# Fitting a minibinder to a DinB family protein

A tryptophan on one of the target's helices marks this binding site, with a methionine nearby and charged residues around the rim. The target is a DinB family protein from Roseivirga, possibly a single domain of it. The binder has 64 residues, with a helix and three strands. Every structure and outcome here is a model's prediction, and none comes from an experiment.

Target sequence: MKVRSEDFVNQSIHRLNDILSHVEALTQDLSYEELNTQEAAGKWSILQCLKHLSLANGIYVENIEKAFKKYPQQKDEVFSGHWKGNWFTSMITPKESGEIKNTMKTMKSMDPEKALDAQETIDEFFRIHRAFIGLMDQSRNYSLNKVKVPTALGPLVKLRLGDAFRFLLGHTERHLLQIKRIRSAVA

Starting binder: MITAKELIDEIEKEYGVKFEELPDDDDDGSIEYAAPYPLDNDIYIVFVIVVWDDDSFTFVSALV

A model of the two together, with the target as the first chain:
């Protein structure tokens, strides 16, 4: 993909603000019991989706803040998405088949039976993602192509700054769809 | 001592996944291999193996 950097940042901020408005609307009238209710046995609750997003996306907030201290404020006029960024973004996009390929052995993950504090979880989600909007606005002073941001996989796996935004937006949108589905089941 | 190829082969066999080579944008001579492993329709584990120019490697994973 190739887009004007200014347009890309504007669109990214609009998308994240829209996601946050949807999360607020989907959660504000649910009880704490409903927010902690799993969609089904072994599946996540709405709060677990929000907690996961805060943990995963929060790593990017910290890493981008550090990157802004290291890189020159030298913006590019055009952002060009990299193939690695395309791979990560496409991985989280629903496919037509939608099928689980192979689950013969389950890796350890978050405990889906663990109840979470609703107010704490919701407040942290909004804190993290509002901070991210601020970083997207600050990114106007930086190269979306040349600034490299470590991923949640650790310091050795990096994305271009613009690709980190693409991944975060797609990742958060996918779990927003999950939240919408859970709400329909538990509300 | 296990090689990156042997680790890739073992994970592909164990989890039924296929690693893809990802071009690295950093010009450090490394090669990244990545594979998604779905836990369900909503949640994935991503495996990544970074092979360095001295043939050492680093294995990492994350929940997505």
């Amino acid at each position: 993909m190739k887009v004007r950097s200014e347009d890309f940042v504007n669109q990214s901020i609009h998308r994240l603000n829209d996601i946050l408005s949807h999360v607020e609307a989907l959660t504000q009238d649910l009880s704490y019991e409903e927010l902690n209710t799993q969609e089904a046995a072994g599946k996540w609750s709405i709060l677990q989706c929000l907690k996961h997003l805060s943990l995963a996306n929060g790593i990017y907030v910290e890493n981008i803040e550090k990157a802004f201290k290291k890189y020159p404020q030298q913006k590019d006029e055009v952002f060009s998405g990299h193939w690695k960024g395309n791979w990560f973004t496409s991985m989280i996009t629903p496919k037509e088949s939608g099928e689980i390929k192979n689950t013969m052995k389950t890796m350890k993950s978050m405990d889906p039976e663990k109840a979470l504090d609703a107010q704490e979880t919701i407040d942290e989600f909004f804190r993290i993602h509002r901070a991210f909007i601020g970083l997207m606005d600050q990114s106007r002073n930086y190269s979306l192509n040349k600034v490299k941001v470590p991923t949640a996989l650790g310091p050795l796996v990096k994305l271009r700054l613009g690709d980190a935004f693409r991944f975060l937006l797609g990742h958060t949108e996918r779990h927003l769809l999950q939240i919408k589905r859970i709400r329909s089941a538990v509300a | 001592m296990i090689t990156a190829k042997e680790l890739i082969d073992e994970i592909e066999k164990e989890y039924g996944v296929k690693f893809e080579e990802l071009p690295d944008d950093d010009d450090d001579g490394s090669i990244e291999y990545a594979a998604p492993y779905p836990l369900d329709n909503d949640i994935y584990i991503v495996f990544v193996i970074v092979v360095w120019d001295d043939d050492s490697f680093t294995f990492v994973s994350a929940l997505v």

Each candidate makes one or more swaps in the template, the best binder so far, and is compared with it.

## The strands and the acidic loop

What happens with D to Q at position 25, V to I at position 60 and V to F at position 64?

Predicted affinity decreases, and the starting binder remains the template. There, D25 forms salt bridges with target K148 and R160, V60 meets target L153, and V64 lies against target M91 and F167. The model cannot place the candidate reliably. Lost charge or added bulk could be responsible.

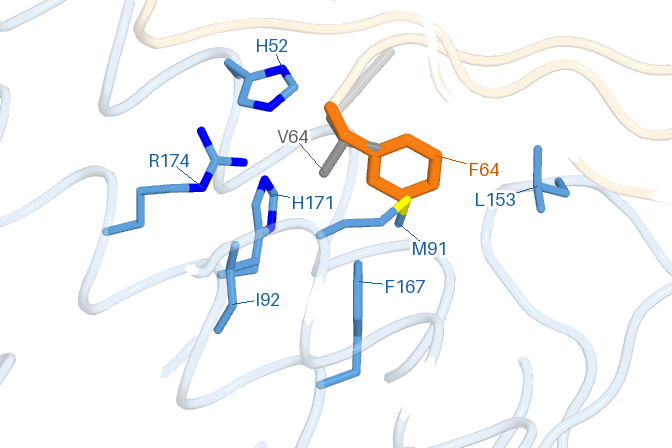
V to F at position 64 is shown near target M91, F167 and H171, with the old side chain gray, the new one orange and target residues blue. These views use one predicted model apiece and draw its polar contacts as dashes; the text follows the consensus of the predictions, so the two can differ.

How does F to L at position 47 fare?

Predicted affinity increases, so this candidate becomes the template. The strand residue F47 rests on target M107, whereas leucine has no lasting partner. Binder Y15 gains contact with target M104, so the smaller side chain may let the surfaces settle differently.

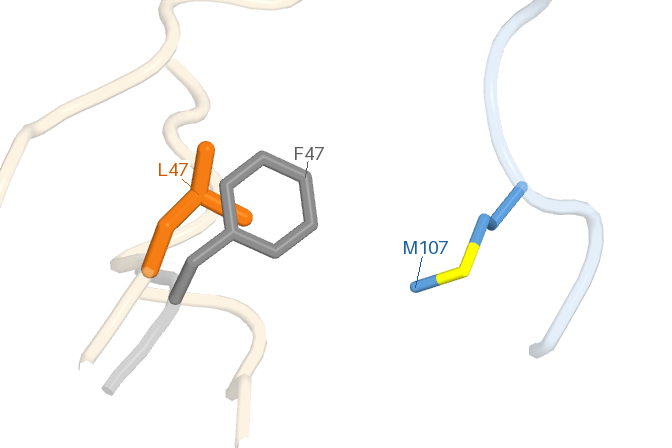
F to L at position 47 is shown with target M107.

What does A to G at position 34 do?

The swap is computed to be favorable and is kept. Alanine on the first strand presses against target W87, while glycine only grazes it. Binder V64 also gains a backbone hydrogen bond to target R174. Removing the methyl group may leave the large tryptophan ring more room.

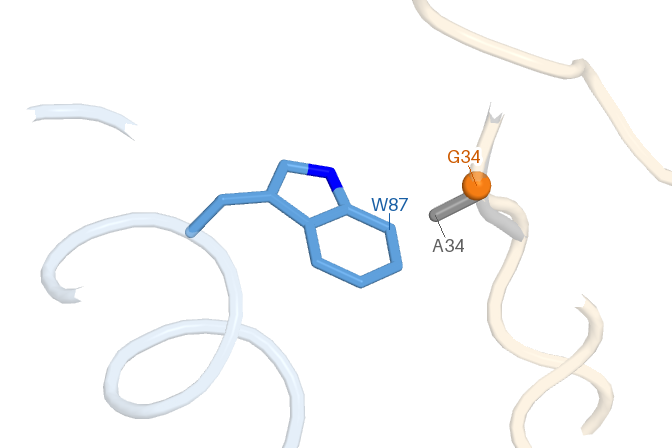
A to G at position 34 is shown with target W87.

What comes of D to E at position 25?

This candidate is inferior by the score and is set aside. Both acids form a salt bridge from the binder's loop to target R160. Glutamate adds a hydrogen bond to target H82, and binder D26 gains a salt bridge with target K158. These gains do not explain the result, though the shorter aspartate may hold the loop better.

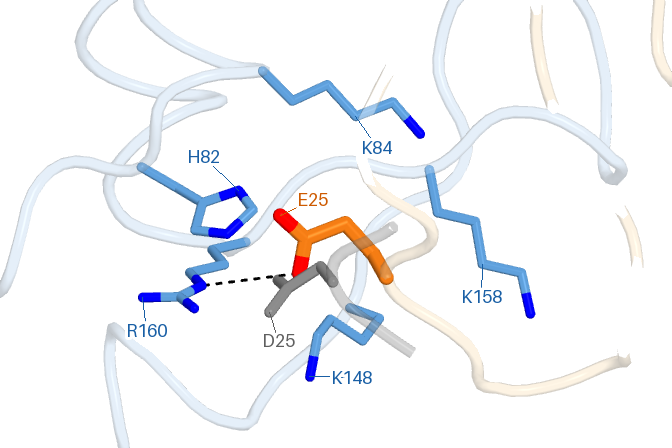
D to E at position 25 is shown with target H82, K148 and R160.

## The central sheet and its turn

What follows from I to T at position 45 and A to V at position 62?

The pair is predicted to be harmful and is dropped. Binder I45 lies against target M107, but threonine only brushes target T106. Valine at 62 keeps alanine's contacts with target A152 and L153 and adds M110, while binder V64 loses target H171. Either the lost hydrophobic contact or the extra bulk may be the cost.

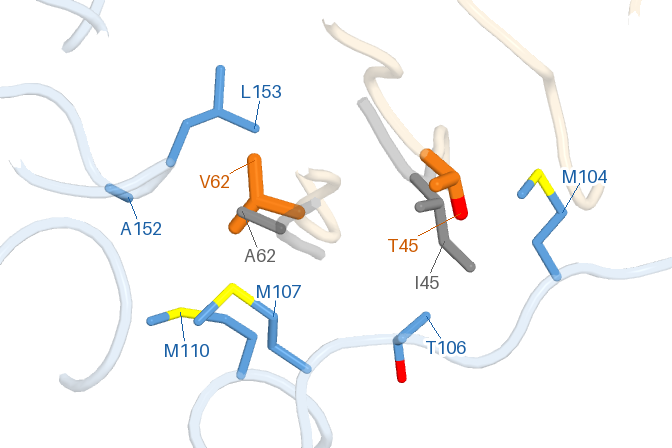
A to V at position 62 and I to T at position 45 are shown with target T106, M107, A152 and L153.

How about A to K at position 35 with I to V at position 43?

By the model, this candidate is far less likely to bind, and the template stands. Binder A35 lightly touches target W87, and I43 rests on target W44. No dependable bound structure emerges after the swaps. A long, charged lysine may suit the sheet poorly, but its effect cannot be separated from the valine's.

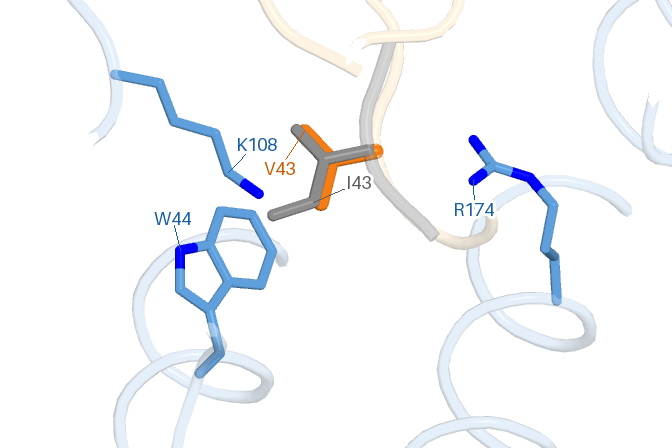
I to V at position 43 is shown with target W44, K108 and R174.

And A to E at position 35 with D to Q at position 42?

Predicted affinity decreases sharply, so neither is kept. In the template's turn, D42 forms salt bridges with target K43 and R181, which neutral glutamine cannot do. The candidate's placement is again uncertain. Like the previous one, it puts a charge at 35, which casts suspicion on that position without settling the matter.

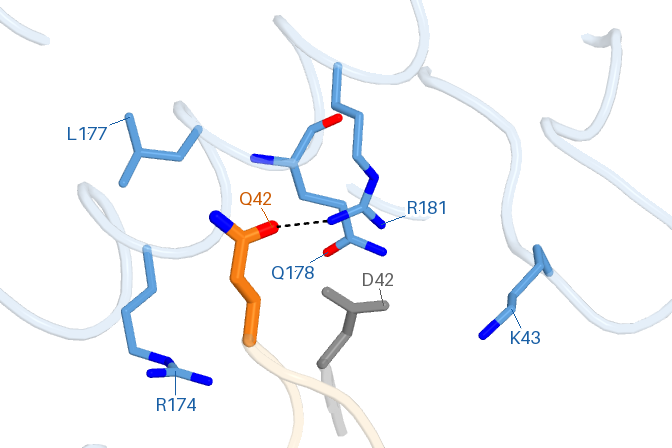
D to Q at position 42 is shown with target K43, R174, Q178 and R181.

What is the effect of I to T at position 31?

The swap is predicted to be harmless but brings no gain, and the template is unchanged. Neither residue at this first-strand position keeps in contact with the target, which probably explains the tolerance. Binder V64 loses its contact with target H171 at no evident cost.

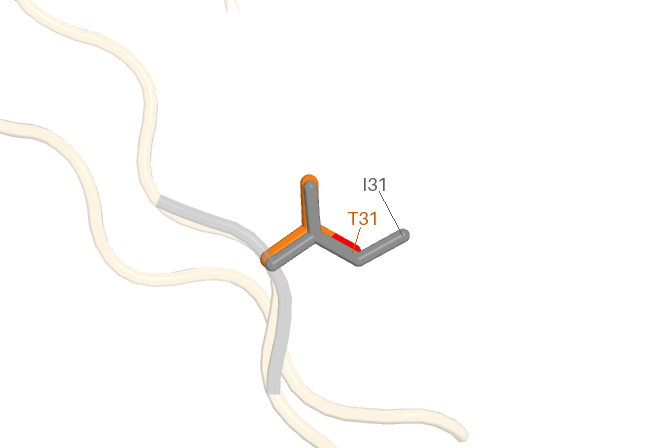
I to T at position 31 is shown, with no target residue close enough to draw.

What do V to A at position 46 and V to I at position 64 bring?

Together they are computed to be strongly unfavorable and are discarded. Binder V46 sits against target W87 and M91, and V64 against target F167 and H171. The model finds no convincing arrangement for the candidate. Alanine may leave a gap in the hydrophobic center, or isoleucine may crowd the end of the last strand.

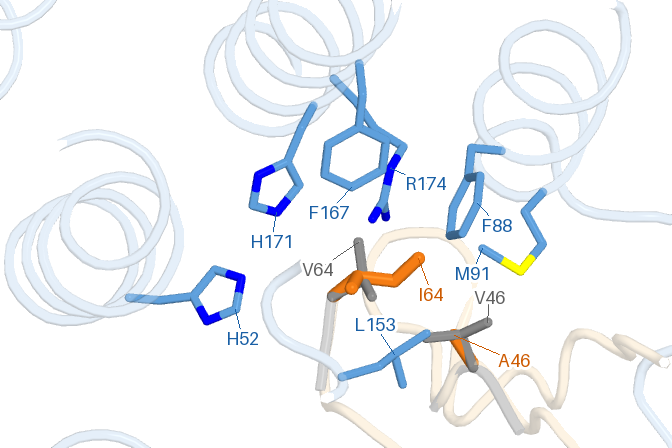
V to I at position 64 and V to A at position 46 are shown with target M91, F167 and H171.

Where does Y to S at position 44 lead?

Predicted affinity is about level, and the template keeps tyrosine. Its ring only skims target M91, T93 and P94, and serine makes no regular contact. Binder Y37 loses a hydrogen bond to the target backbone and V64 loses some packing, yet the ring appears dispensable.

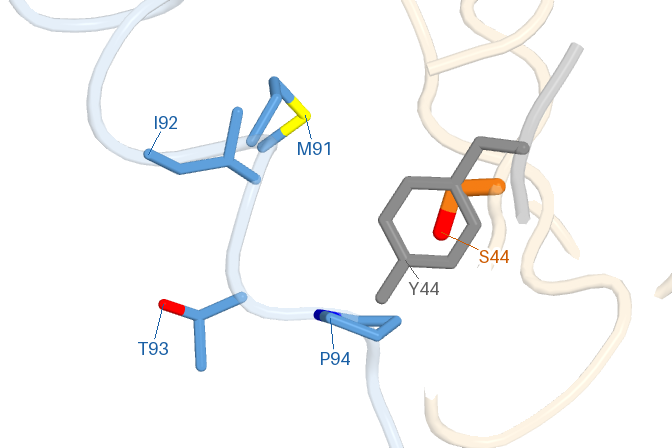
Y to S at position 44 is shown with target M91, T93 and P94.

## Around target L156, W87 and M91

How do E to Q at position 32 and W to F at position 52 perform?

The candidate is superior by the score and becomes the template. Binder E32 has a salt bridge with target K84. Glutamine replaces it with a hydrogen bond and adds another to the backbone of target L156, plausibly because an amide can donate as well as accept. Phenylalanine at 52 keeps tryptophan's contact with L156. Either swap could account for the gain.

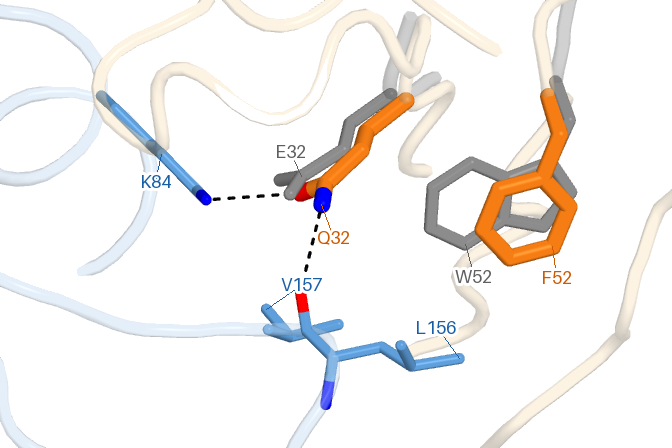
E to Q at position 32 and W to F at position 52 are shown with target K84, L156 and V157.

What about E to Q at position 21 with F to E at position 52?

Predicted affinity decreases steeply, and both are left behind. Loop position 21 gives up only a faint contact with target W83. At 52, a ring lying on target L156 becomes an acid that hardly reaches it. Binder V50 and T58 gain contact with that leucine, but losing the hydrophobic ring seems the likelier cause.

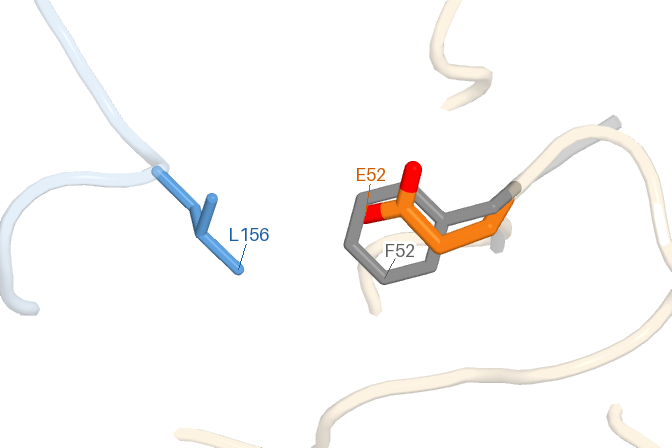
F to E at position 52 is shown with target L156.

What does Y to S at position 44 do in the present template?

The swap is again computed to be neutral and is not adopted. Tyrosine now leans on target R174, while serine has only slight contact with R174 and P94. Even with a partner, the ring seems to add little.

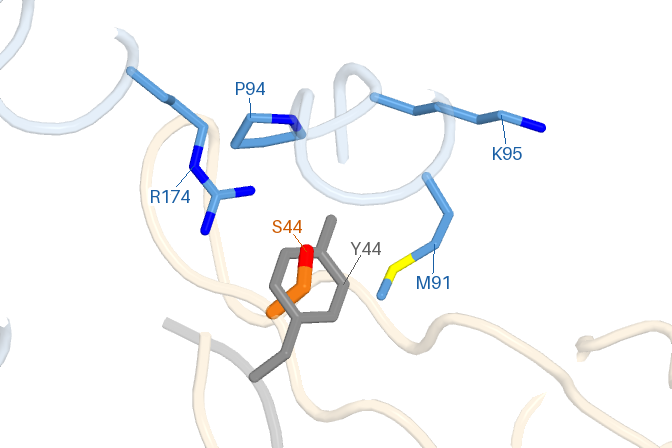
Y to S at position 44 is shown with target P94 and R174.

What results from P to Y at position 23 and P to V at position 36?

The pair is predicted to be helpful and is carried forward. Position 23 still meets target W83, and position 36 still meets target W87 and M91. Binder L22 gains contact with W83, and D24 gains a salt bridge with target K84. Valine generally suits a strand better than proline, and tyrosine offers a broad aromatic face, so either may contribute.

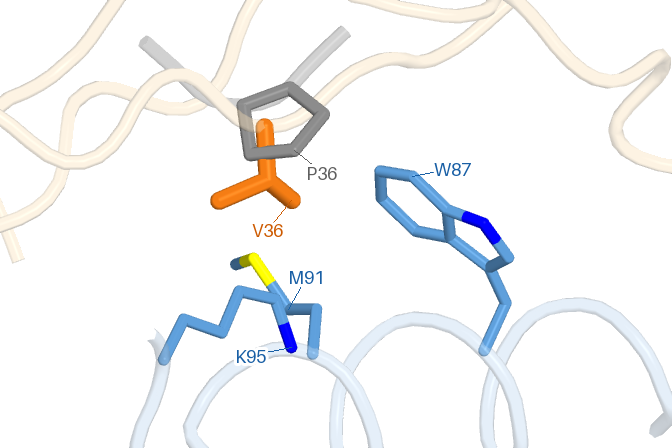
P to V at position 36 is shown with target W87 and M91.

How does the binder respond to Y to W at position 23 and G to F at position 34?

It is much less likely to bind, by the model, so the template stays. Position 23 remains against target W83. Where glycine just grazes target W87, phenylalanine contacts K84, W87, F88 and V157. However, binder E20 loses its hydrogen bond to W87, and D25 loses its salt bridge with target R160. Crowding at 34 would fit the earlier preference for glycine over alanine, though the swap at 23 may share the blame.

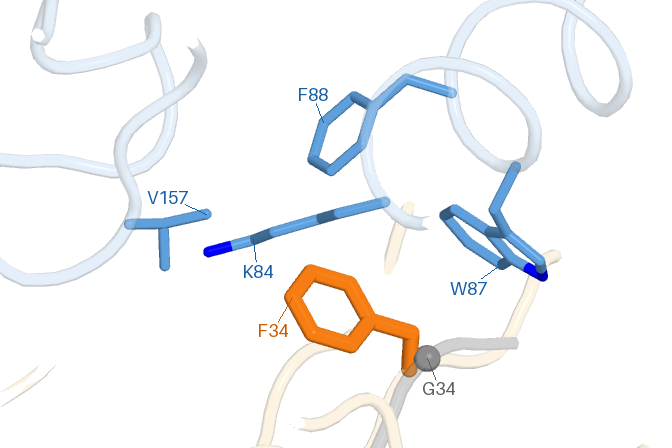
G to F at position 34 is shown with target K84, W87, F88 and V157.

## The charged rim and neighboring strands

What happens with Q to F at position 32, D to A at position 42 and L to I at position 63?

This candidate is far inferior by the score and goes no further. Position 32 trades its hydrogen bonds for contact with target V157. Position 42 loses its salt bridges with target K43 and R181, and position 63 loosens its hold on target W44. Any of these losses could matter.

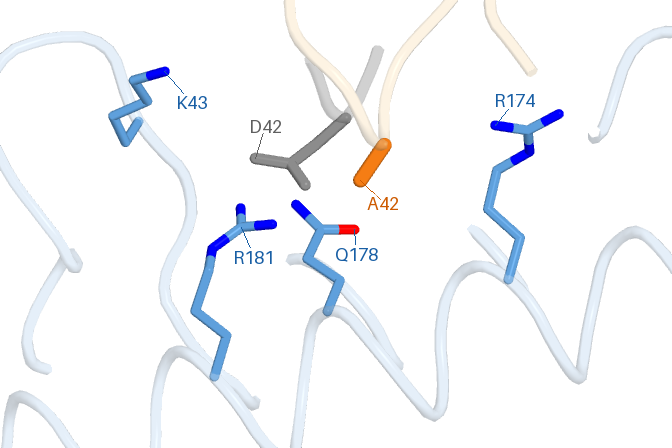
D to A at position 42 is shown with target K43, Q178 and R181.

What comes of E to Q at position 21, V to I at position 36 and I to E at position 45?

The set is computed to be unfavorable and is not retained. Position 21 stays at the fringe of target W83. Isoleucine at 36 keeps target M91 but loses W87, and binder V46 loses M91. Position 45, without a regular partner in this template, now brings an acid close to target M107. Disturbed hydrophobic packing is a plausible explanation.

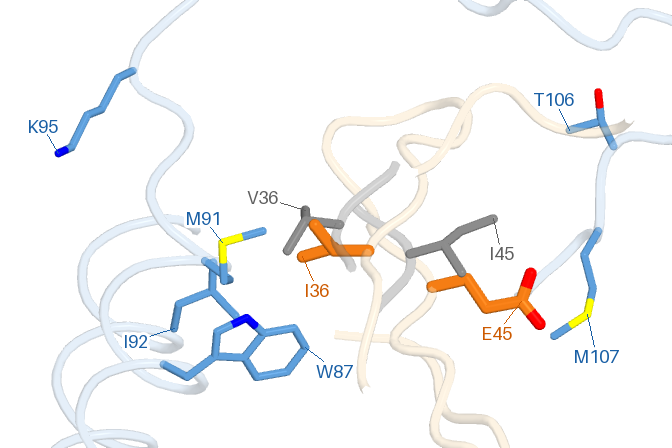
V to I at position 36 and I to E at position 45 are shown with target W87, M91 and M107.

How do P to A at position 38, N to K at position 41 and I to V at position 43 fare?

Predicted affinity increases, and all three enter the template. Position 38 has no lasting target contact before or after, and position 43 keeps target W44. In the turn, N41 skims target K95, E96 and S97, whereas lysine lies along target R181 despite their like charges. The contacts give no clear reason for the gain. Valine at 43 is tolerated here, which further implicates the lysine tried with it at 35.

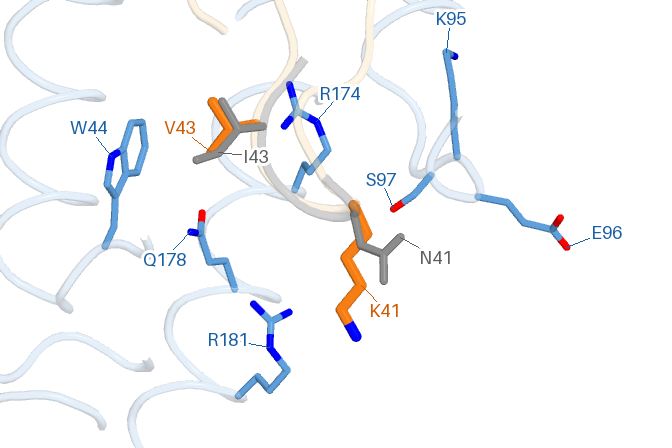
N to K at position 41 and I to V at position 43 are shown with target W44, S97 and R181.

## What the target wants

This last template is the best design overall. It is far superior to the start by the score, and the model is confident in its interface.

Final binder: MITAKELIDEIEKEYGVKFEELYDDDDDGSIQYGAVYALDKDVYIVLVIVVFDDDSFTFVSALV

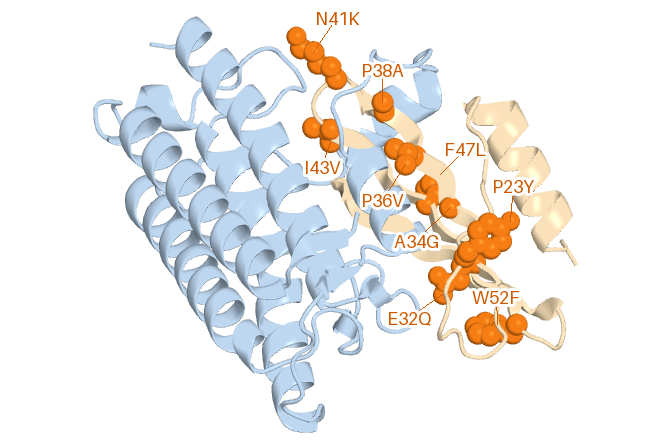
The final complex is shown with the target pale blue, the binder pale orange and the side chains that differ from the start as orange spheres.

The predictions favor a sheet of compact hydrophobic side chains. Binder V36 and V46 cover target W87 and M91, while V48, V60 and A62 meet target L153. Binder V43 and L63 lie against target W44, and V64 meets target I92 while its backbone bonds to R174. Aromatic rings suit binder position 23, against target W83, and position 52, against target L156.

Around that center, the favored designs use short acids and an amide. Binder D24, D25 and D42 pair with target K84, R160 and R181, respectively, and Q32 makes hydrogen bonds to target K84 and the L156 backbone.

Single swaps favor glycine over alanine at binder position 34, leucine over phenylalanine at 47 and aspartate over glutamate at 25, while positions 31 and 44 tolerate small polar residues. The warnings from combined swaps are less certain. They argue against bulk at 34 or 64, charge at 35 or 52, polar residues at 45, a smaller side chain at 46 and removal of the acid at 42.